Side-chain swaps in a minibinder against a Photinus pyralis S1 motif protein

The target is the S1 motif domain-containing protein from Photinus pyralis.

Target sequence: MDLNKSLQRINAIGNAVERTVIKVRDMEVGKIYEIEKIKAISTQYGRGIVCEIAGNASIFLPQRMVKEMEENVIDQLNNLRMGVVLNGFLKNDTPKVELITIGN

Starting binder sequence: SYENMTKEEAVERLKELAKEAKERGDDIEYKALIHVLNILKTAEGKEEFLEKAFPPIFMLLDIGPISADEAVEIAEILLKIAESQ

Folding the sequences together gives this model.
């Protein structure tokens, strides 16, 4: 084992700019997380939708929502004042995540 | 702590993390962790395992599905697996 490569890997993680990731299951039920920007990411493991929240935080939308959010939809949502909310869980313990418009 | 973990415990923890990601609907994280588990099956030796298994974890940290704390836990798991190869 090349110890120097192992140390470089550990140090790269420790030196990474920390971003707060809010897991959907850890969201406060009923709390509206105001979205600063919605963006799509493309990875070797698939497409994801990220909701950037105040305080350098991110919420990744469940994959079932991602399939309905093409770039034109994302552009439209980014022109609105939007929030993301956890509204409880479905029967199969699936988080019930919704995008909402925040009132005037 | 990774210091007291066996290779079998480390592999089981990695599988548990993948299962939890799948249950949350975190598909990118799930597939990345499954990819790492497959690398474990196919890699020839410690160095190949680490060289192939770390990039998926760095991608998860870089794009944001996992926190730095989660990335450290996974890195410790990968290092424990490699030490026991």
């Amino acid at each position: 084992m090349d110890l120097n490569k192992s140390l470089q890997r550990i140090n790269a993680i420790g030196n990474a700019v920390e971003r707060t990731v809010i897991k959907v299951r850890d969201m406060e039920v009923g709390k509206i997380y105001e979205i600063e920007k919605i963006k799509a990411i493309s990875t070797q493991y698939g497409r994801g939708i990220v909701c950037e929240i105040a305080g350098n935080a991110s919420i990744f939308l469940p994959q079932r929502m991602v399939k309905e959010m093409e770039e034109n939809v994302i552009d439209q949502l980014n022109n609105l004042r939007m929030g993301v909310v956890l509204n409880g869980f479905l029967k199969n313990d699936t988080p019930k995540v919704e995008l909402i418009t925040i009132g005037n | 702590s990774y210091e007291n973990m066996t290779k079998e415990e480390a592999v089981e923890r990695l599988k548990e993390l993948a299962k939890e990601a799948k249950e949350r609907g975190d598909d990118i994280e799930y597939k990345a962790l499954i990819h790492v588990l497959n690398i474990l099956k196919t890699a020839e030796g410690k160095e190949e395992f680490l060289e192939k298994a770390f990039p998926p974890i760095f991608m998860l940290l870089d794009i944001g599905p996992i926190s730095a704390d989660e990335a450290v836990e996974i890195a410790e798991i990968l290092l424990k697996i490699a030490e026991s190869q």

Every structure and binding effect described here is predicted by computation, not measured.

Problem: Which way does predicted binding move when the binder takes Ile28 to Lys and Lys31 to Ile in helix 2, plus Asp62 to Gln in helix 3?

Solution: It is reduced, so the starting sequence remains the working design. Ile28 rests against target Gly46, Lys31 lies on target Tyr45, and Asp62 has a backbone hydrogen bond with target Arg19. The variant cannot be placed reliably on the target, leaving its contacts unknown.

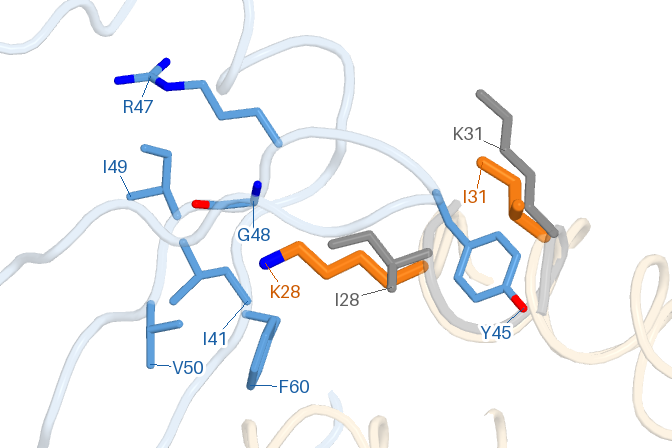
Ile28 to Lys and Lys31 to Ile are overlaid on the starting pose near target Tyr45 and Phe60, with old side chains gray, new ones orange and target residues blue. Here and below, any dashes link polar atoms that lie close in one sampled model; some don't hold up in repeat predictions, and the text doesn't count them.

Problem: What does reversing a charge in binder helix 1, Arg24 to Glu, do?

Solution: Predicted binding is greatly improved, and this becomes the working design. Arg24 holds a positive charge against target Arg25 and near target Lys23. Glu24 still lies against Arg25 but forms a salt bridge with it, probably turning repulsion into attraction. Among other adjustments, binder Asp26 gains a salt bridge to target Lys23.

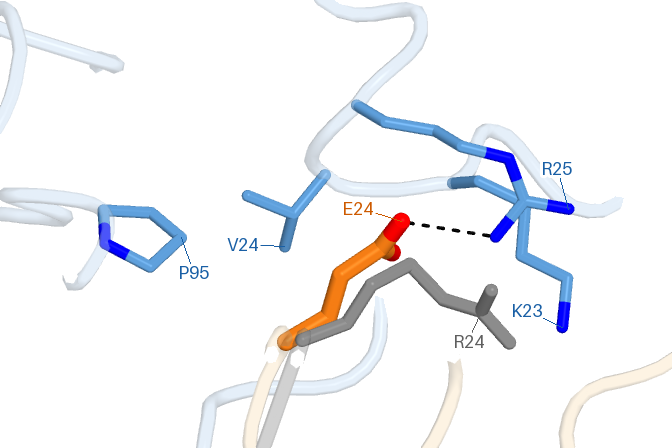
Arg24 to Glu is shown beside target Lys23, Val24 and Arg25.

Problem: How does the binder fare with Gly25 to Val in a loop, and Ala32 to Ser and His35 to Lys in helix 2?

Solution: It is far inferior by the score, and the swaps are dropped. Gly25 shares a backbone hydrogen bond with target Gln63, while Ala32 and His35 press on target Tyr45. No dependable binding arrangement emerges for the variant. Valine may strain the loop, or the helix may lose its fit around the tyrosine.

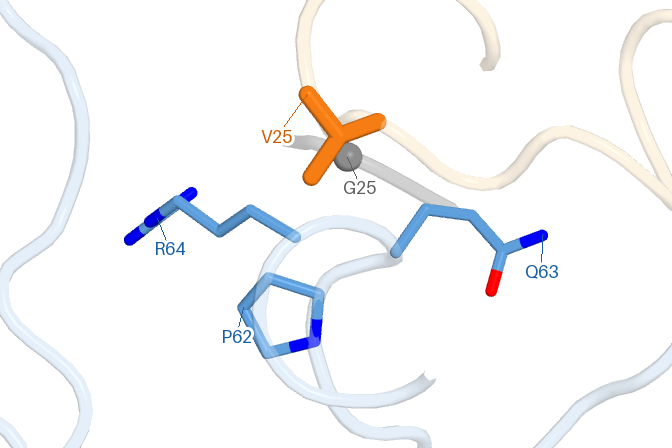
Gly25 to Val appears with target Pro62, Gln63 and Arg64.

Problem: What follows from Pro65 to Val, in the binder loop after helix 3?

Solution: The swap is predicted to weaken binding sharply, so proline stays. Both residues touch target Phe60 and make a backbone hydrogen bond with target Lys23, but binder Leu61 and Gly64 lose their backbone bonds to target Arg19. Proline's rigid ring may help shape this stretch.

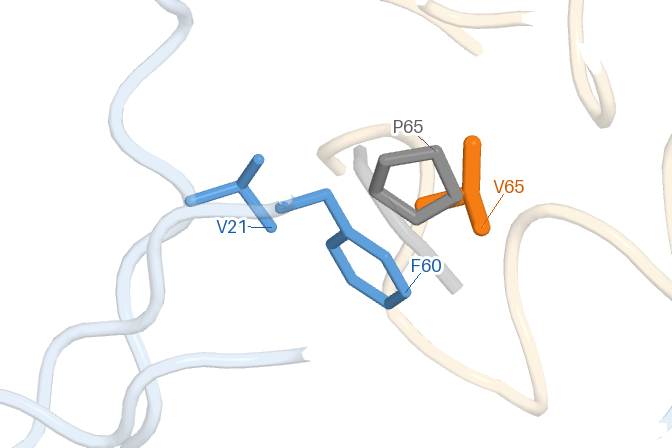
Pro65 to Val is drawn with target Val21 and Phe60.

Problem: What happens with binder Asp26 to Asn in a loop and Ile63 to Asp in helix 3?

Solution: Predicted binding is essentially unchanged, and neither swap is kept. Asn26 gives up the salt bridge to target Lys23, and Asp63 loses isoleucine's contact with target Thr43. New packing, of binder Ile28 on target Gly46 and binder Phe54 on target Ile10, may compensate.

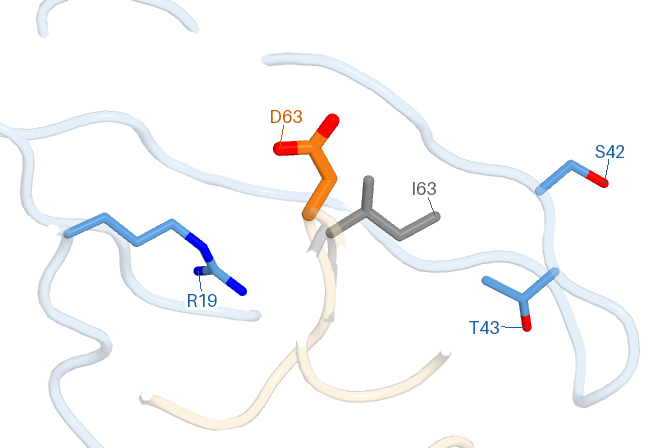
Ile63 to Asp is shown near target Arg19, Ser42 and Thr43.

Problem: What comes of Pro56 to Met in binder helix 3, with Glu70 to Asp and Leu79 to Thr in helix 4?

Solution: Predicted binding is greatly reduced, and the working design stands. Glu70 forms salt bridges with target Lys23 and Arg25, whereas Asp70, equally charged but one carbon shorter, hardly reaches the lysine. That is a plausible cause, though not isolated. Met56 keeps proline's contact with target Tyr45, and position 79 has little contact either way.

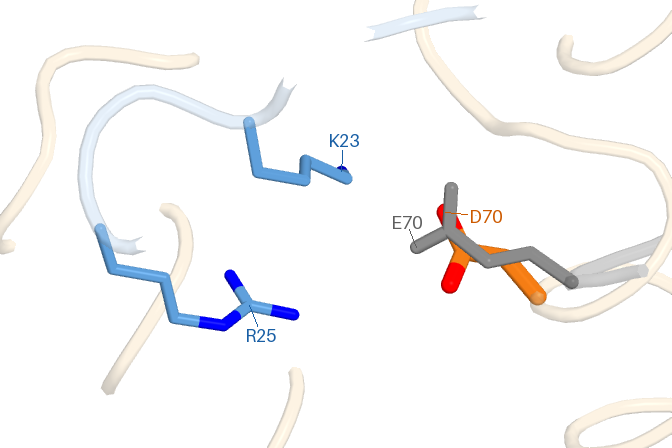
Glu70 to Asp appears beside target Lys23 and Arg25.

Problem: How do Glu20 to Arg and Glu23 to Lys, both in binder helix 1, affect the design?

Solution: Together they are predicted to strengthen binding, and both enter the working design. The glutamates only graze the target. Binder Lys23 now lies against target Asp93, a plausible charge match, while Arg20 packs against target Arg25 despite their like charges. The added contact may outweigh that repulsion, but neither swap is tested alone.

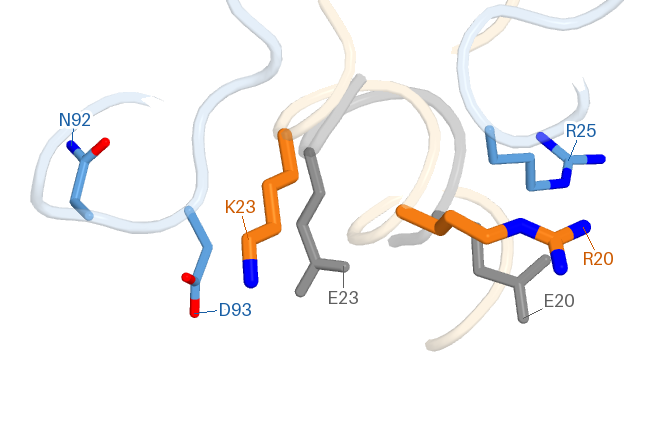
Glu23 to Lys and Glu20 to Arg are drawn with target Arg25, Asn92 and Asp93.

Problem: What is the effect of Asp27 to Glu and Glu29 to Ser in binder helix 2, with Phe54 to Pro in helix 3?

Solution: The set is predicted to diminish binding greatly and is discarded. Glu27 loses most of aspartate's contact with target Gln63, and Ser29 forfeits a salt bridge to target Lys23. Pro54 gives up phenylalanine's packing against target Met1, Ser6 and Ile10, and may distort the helix. The binder also shifts on the target.

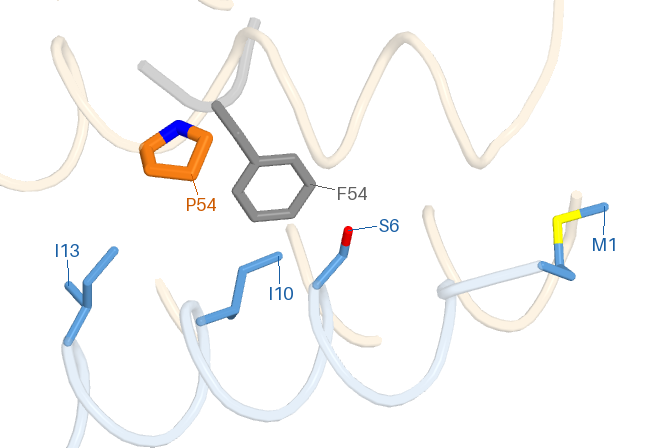
Phe54 to Pro is shown with target Met1, Ser6, Ile10 and Ile13.

Problem: How does the binder loop swap Asp26 to Asn fare alone?

Solution: It is inferior by the score, so aspartate stays. Asparagine is similar in shape but neutral, and merely brushes target Lys23. The lost salt bridge is the likely cost, perhaps offset by other changes in the earlier paired trial.

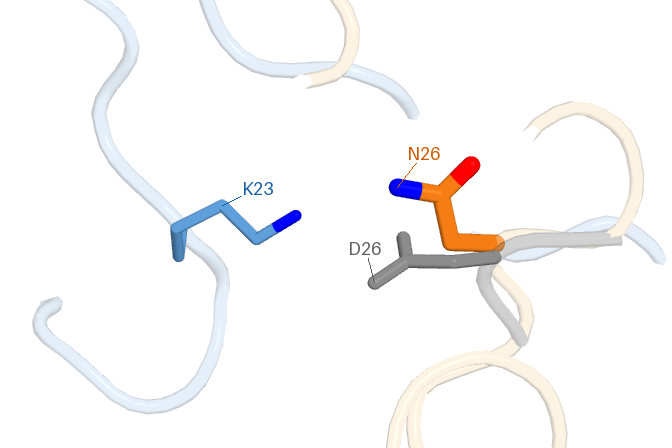
Asp26 to Asn appears next to target Lys23.

Problem: What does Ile28 to Lys, in binder helix 2, do by itself?

Solution: Predicted binding is sharply reduced, and the swap is rejected. Ile28 lightly touches target Ile41, Thr43 and the stretch from Tyr45 to Gly48. The variant has no trustworthy placement, but a positive charge may be unwelcome on this partly nonpolar surface near target Arg47.

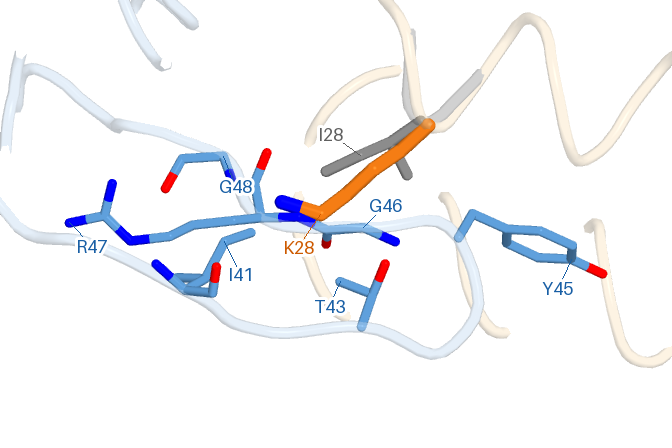
Ile28 to Lys is overlaid on the earlier pose among target Ile41, Tyr45, Gly46 and Arg47.

Problem: Where do His35 to Met in helix 2 and Ile66 to Leu in a loop leave the binder?

Solution: They are predicted to weaken binding, and neither is kept. His35 both rests on target Tyr45 and hydrogen bonds to it, whereas Met35 scarcely meets it. Position 66 only skims target Val21 before and after, so losing the histidine seems the likelier cause.

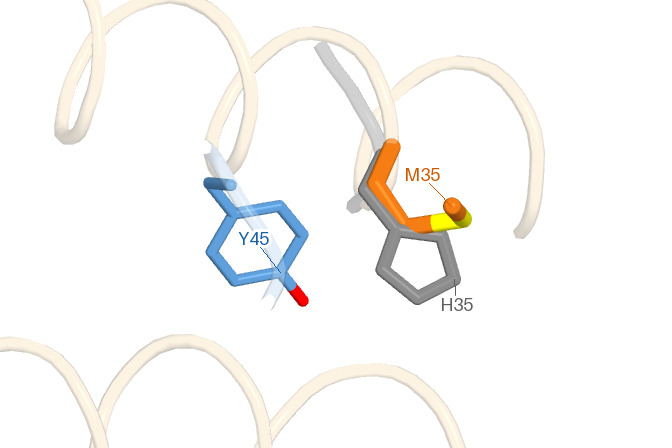
His35 to Met is drawn beside target Tyr45.

Problem: What if the binder takes Ala32 to Val in helix 2 and Gly64 to Met in a loop?

Solution: The variant is far inferior by the score and is set aside. Val32 keeps alanine's contact with target Tyr45, and Met64 reaches target Val17, Arg19, Thr20 and Val21, where glycine touches little. However, binder His35 loses its hydrogen bond to Tyr45, and binder Phe54 and Phe58 lose some packing. The added bulk may disturb the surrounding fit.

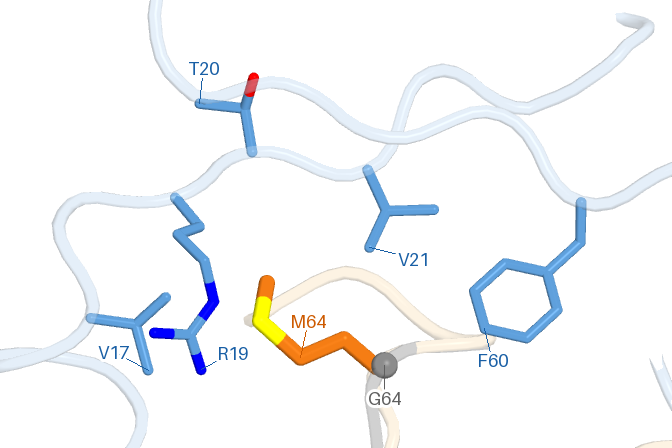
Gly64 to Met appears among target Val17, Arg19, Thr20, Val21 and Phe60.

Problem: How do Lys31 to Trp and His35 to Trp, in binder helix 2, turn out?

Solution: Predicted binding is much reduced, and both are dropped. The tryptophans lie on target Tyr45, as the old residues do, but histidine's hydrogen bond is gone. Larger rings apparently do not make up for it.

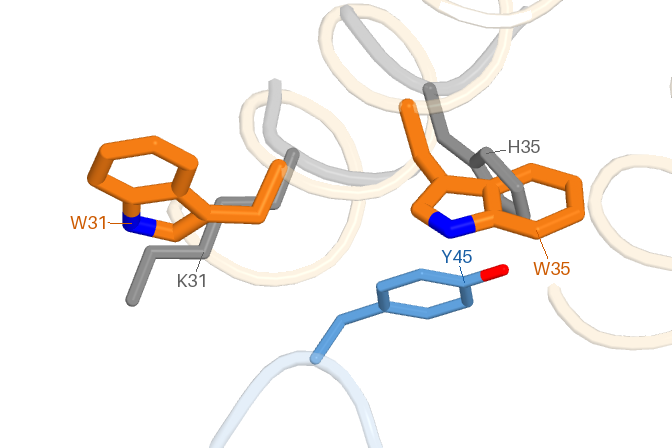
His35 to Trp and Lys31 to Trp are shown with target Tyr45.

Problem: What results from Lys23 to Asn and Glu24 to Pro in binder helix 1, plus Glu70 to His in helix 4?

Solution: These are predicted to diminish binding severely, leaving the working design as it is. Both salt bridges to target Arg25 vanish: Pro24 merely rests against it, and His70 finds no lasting partner. Asn23 retains little of lysine's contact with target Asp93, and the binder changes position. Lost charge pairing probably contributes.

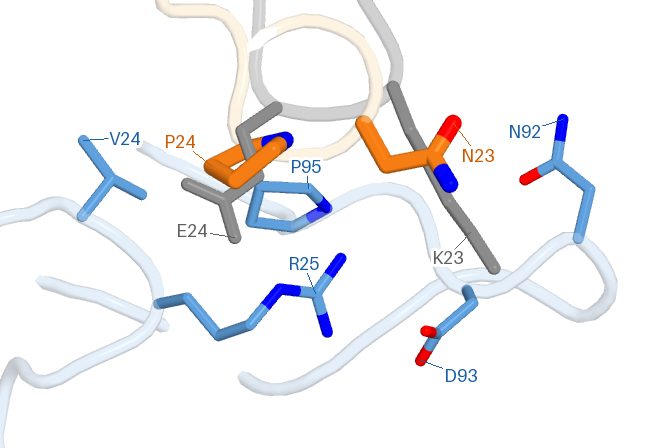
Glu24 to Pro and Lys23 to Asn are drawn near target Arg25, Asp93 and Pro95.

Problem: How does the binder respond to Lys31 to Val in helix 2 and Phe58 to Gln in helix 3?

Solution: By the score it is much inferior, so neither swap carries forward. Phe58 spans target Met1, Arg9, Ile10 and Ile13, while polar Gln58 only grazes Ile13. Val31 keeps the contact with target Tyr45, but binder His35 loses its hydrogen bond there. Either loss could matter.

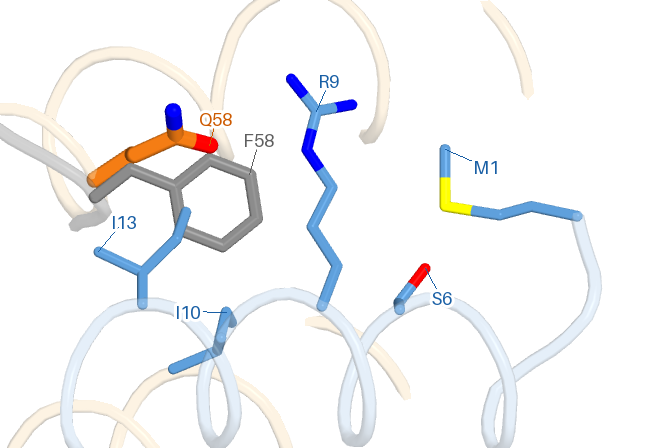
Phe58 to Gln appears with target Met1, Arg9, Ile10 and Ile13.

Problem: What does Asp26 to Gln do in the binder's first loop?

Solution: Predicted binding is about unchanged, and aspartate remains. The salt bridge to target Lys23 goes, but Gln26 lies against target Phe60 and hydrogen bonds to its backbone. Being longer than asparagine, glutamine seems able to reach a substitute partner.

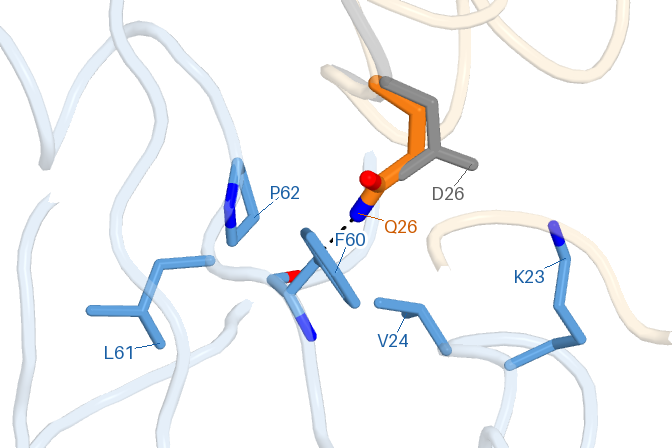
Asp26 to Gln is shown near target Lys23, Phe60 and Pro62.

Problem: What about binder Arg20 to His in helix 1, Leu50 to Phe in helix 3 and Leu79 to Met in helix 4?

Solution: The combination is predicted to weaken binding greatly and is not adopted. His20 loses arginine's packing against target Arg25. Phe50 meets target Leu3, where leucine only brushes target Met1, and Met79 keeps the contacts with target Leu3 and Leu7. Binder Phe54 comes off Met1. These modest changes do not clearly explain so large a drop.

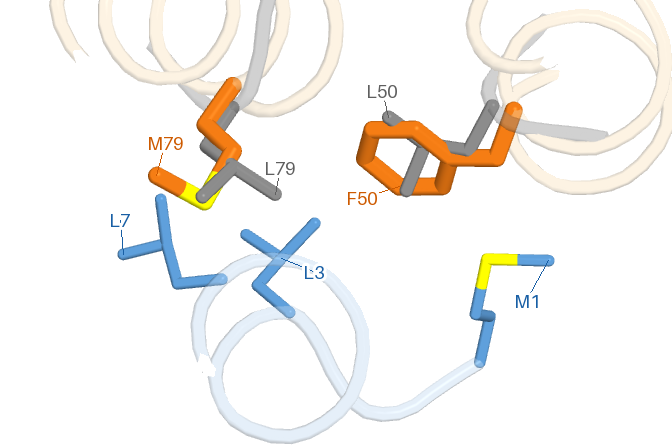
Leu79 to Met and Leu50 to Phe are drawn with target Met1, Leu3 and Leu7.

Problem: What happens with Ile28 to Leu in binder helix 2, and Phe54 to Gln and Met59 to Leu in helix 3?

Solution: They are predicted to boost binding, and all three join the working design. Leu28 settles against target Tyr45, Gly46 and Phe60, where isoleucine makes only glancing contacts. Gln54 trades phenylalanine's packing for a hydrogen bond to target Ser6, and Leu59 keeps Tyr45 while adding target Gln44. A closer fit is the likely reason, though no single swap can be credited.

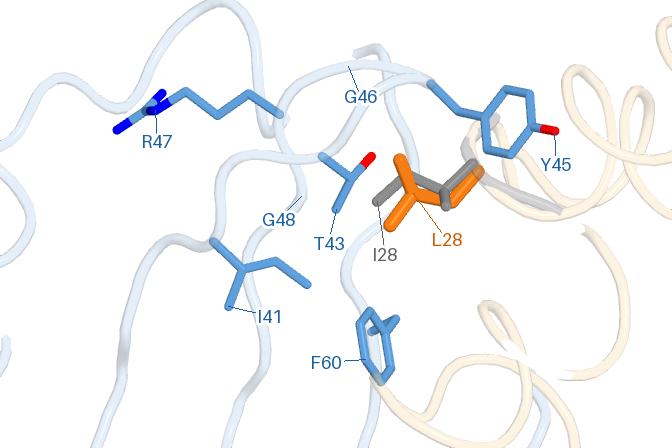
Ile28 to Leu appears among target Ile41, Tyr45, Gly46 and Phe60.

Problem: How does Ala71 to Ile, in binder helix 4, fare?

Solution: Predicted binding is greatly reduced, so alanine stays. Ala71 sits against target Ile10, yet the larger Ile71 only skims Ile10 and Gly14. Binder Leu28, Pro56 and Phe58 each lose a contact too, suggesting that the bulk unsettles the wider interface.

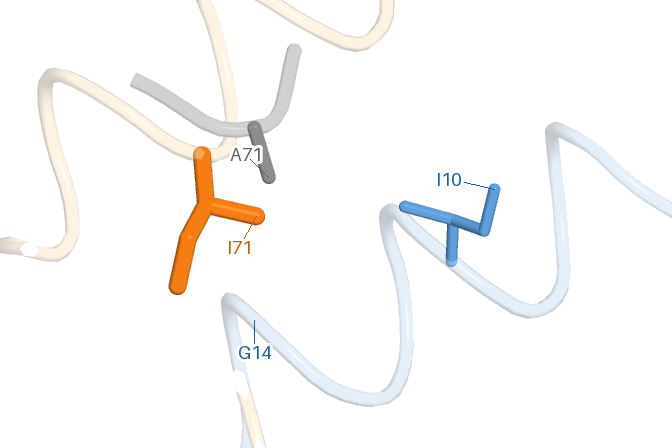
Ala71 to Ile is shown beside target Ile10 and Gly14.

The best design overall carries Glu20 to Arg, Glu23 to Lys, Arg24 to Glu, Ile28 to Leu, Phe54 to Gln and Met59 to Leu. It is far superior to the start by the score, and its interface is predicted with confidence.

Final binder sequence: SYENMTKEEAVERLKELAKRAKKEGDDLEYKALIHVLNILKTAEGKEEFLEKAQPPIFLLLDIGPISADEAVEIAEILLKIAESQ

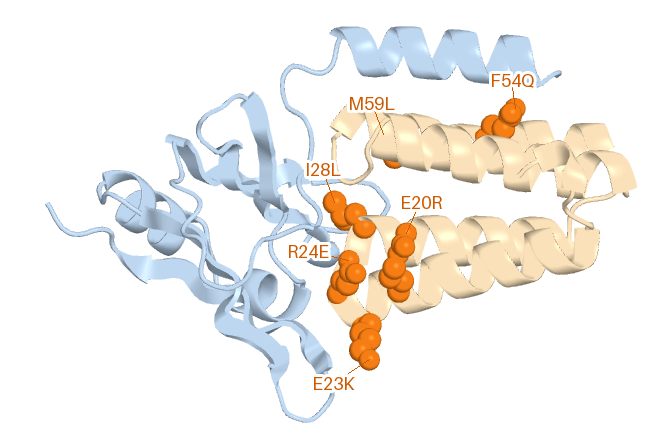
The whole final complex is shown with the target pale blue, the binder pale orange and the side chains that differ from the start as orange spheres.

The predictions favor acidic binder residues facing target Lys23 and Arg25: Glu24 most clearly, along with Asp26, Glu29 and the long reach of Glu70. Glutamine is tolerated at 26. Around target Tyr45 and Phe60 they favor binder leucines at 28 and 59, small Ala32, hydrogen-bonding His35 and rigid Pro65. Along the target helix bearing Ser6, Ile10 and Ile13, they favor the binder's aromatic Phe58 and small Ala71, with room for polar Gln54. Binder Arg20 and Lys23 are favored as a pair, and many of the other preferences also rest on grouped swaps.

The single swaps argue against a positive charge at binder position 24 or 28, asparagine at 26, valine at 65 and isoleucine at 71. Less directly, the predictions also discourage replacing the binder's loop glycines at 25 and 64, or adding prolines to its helices.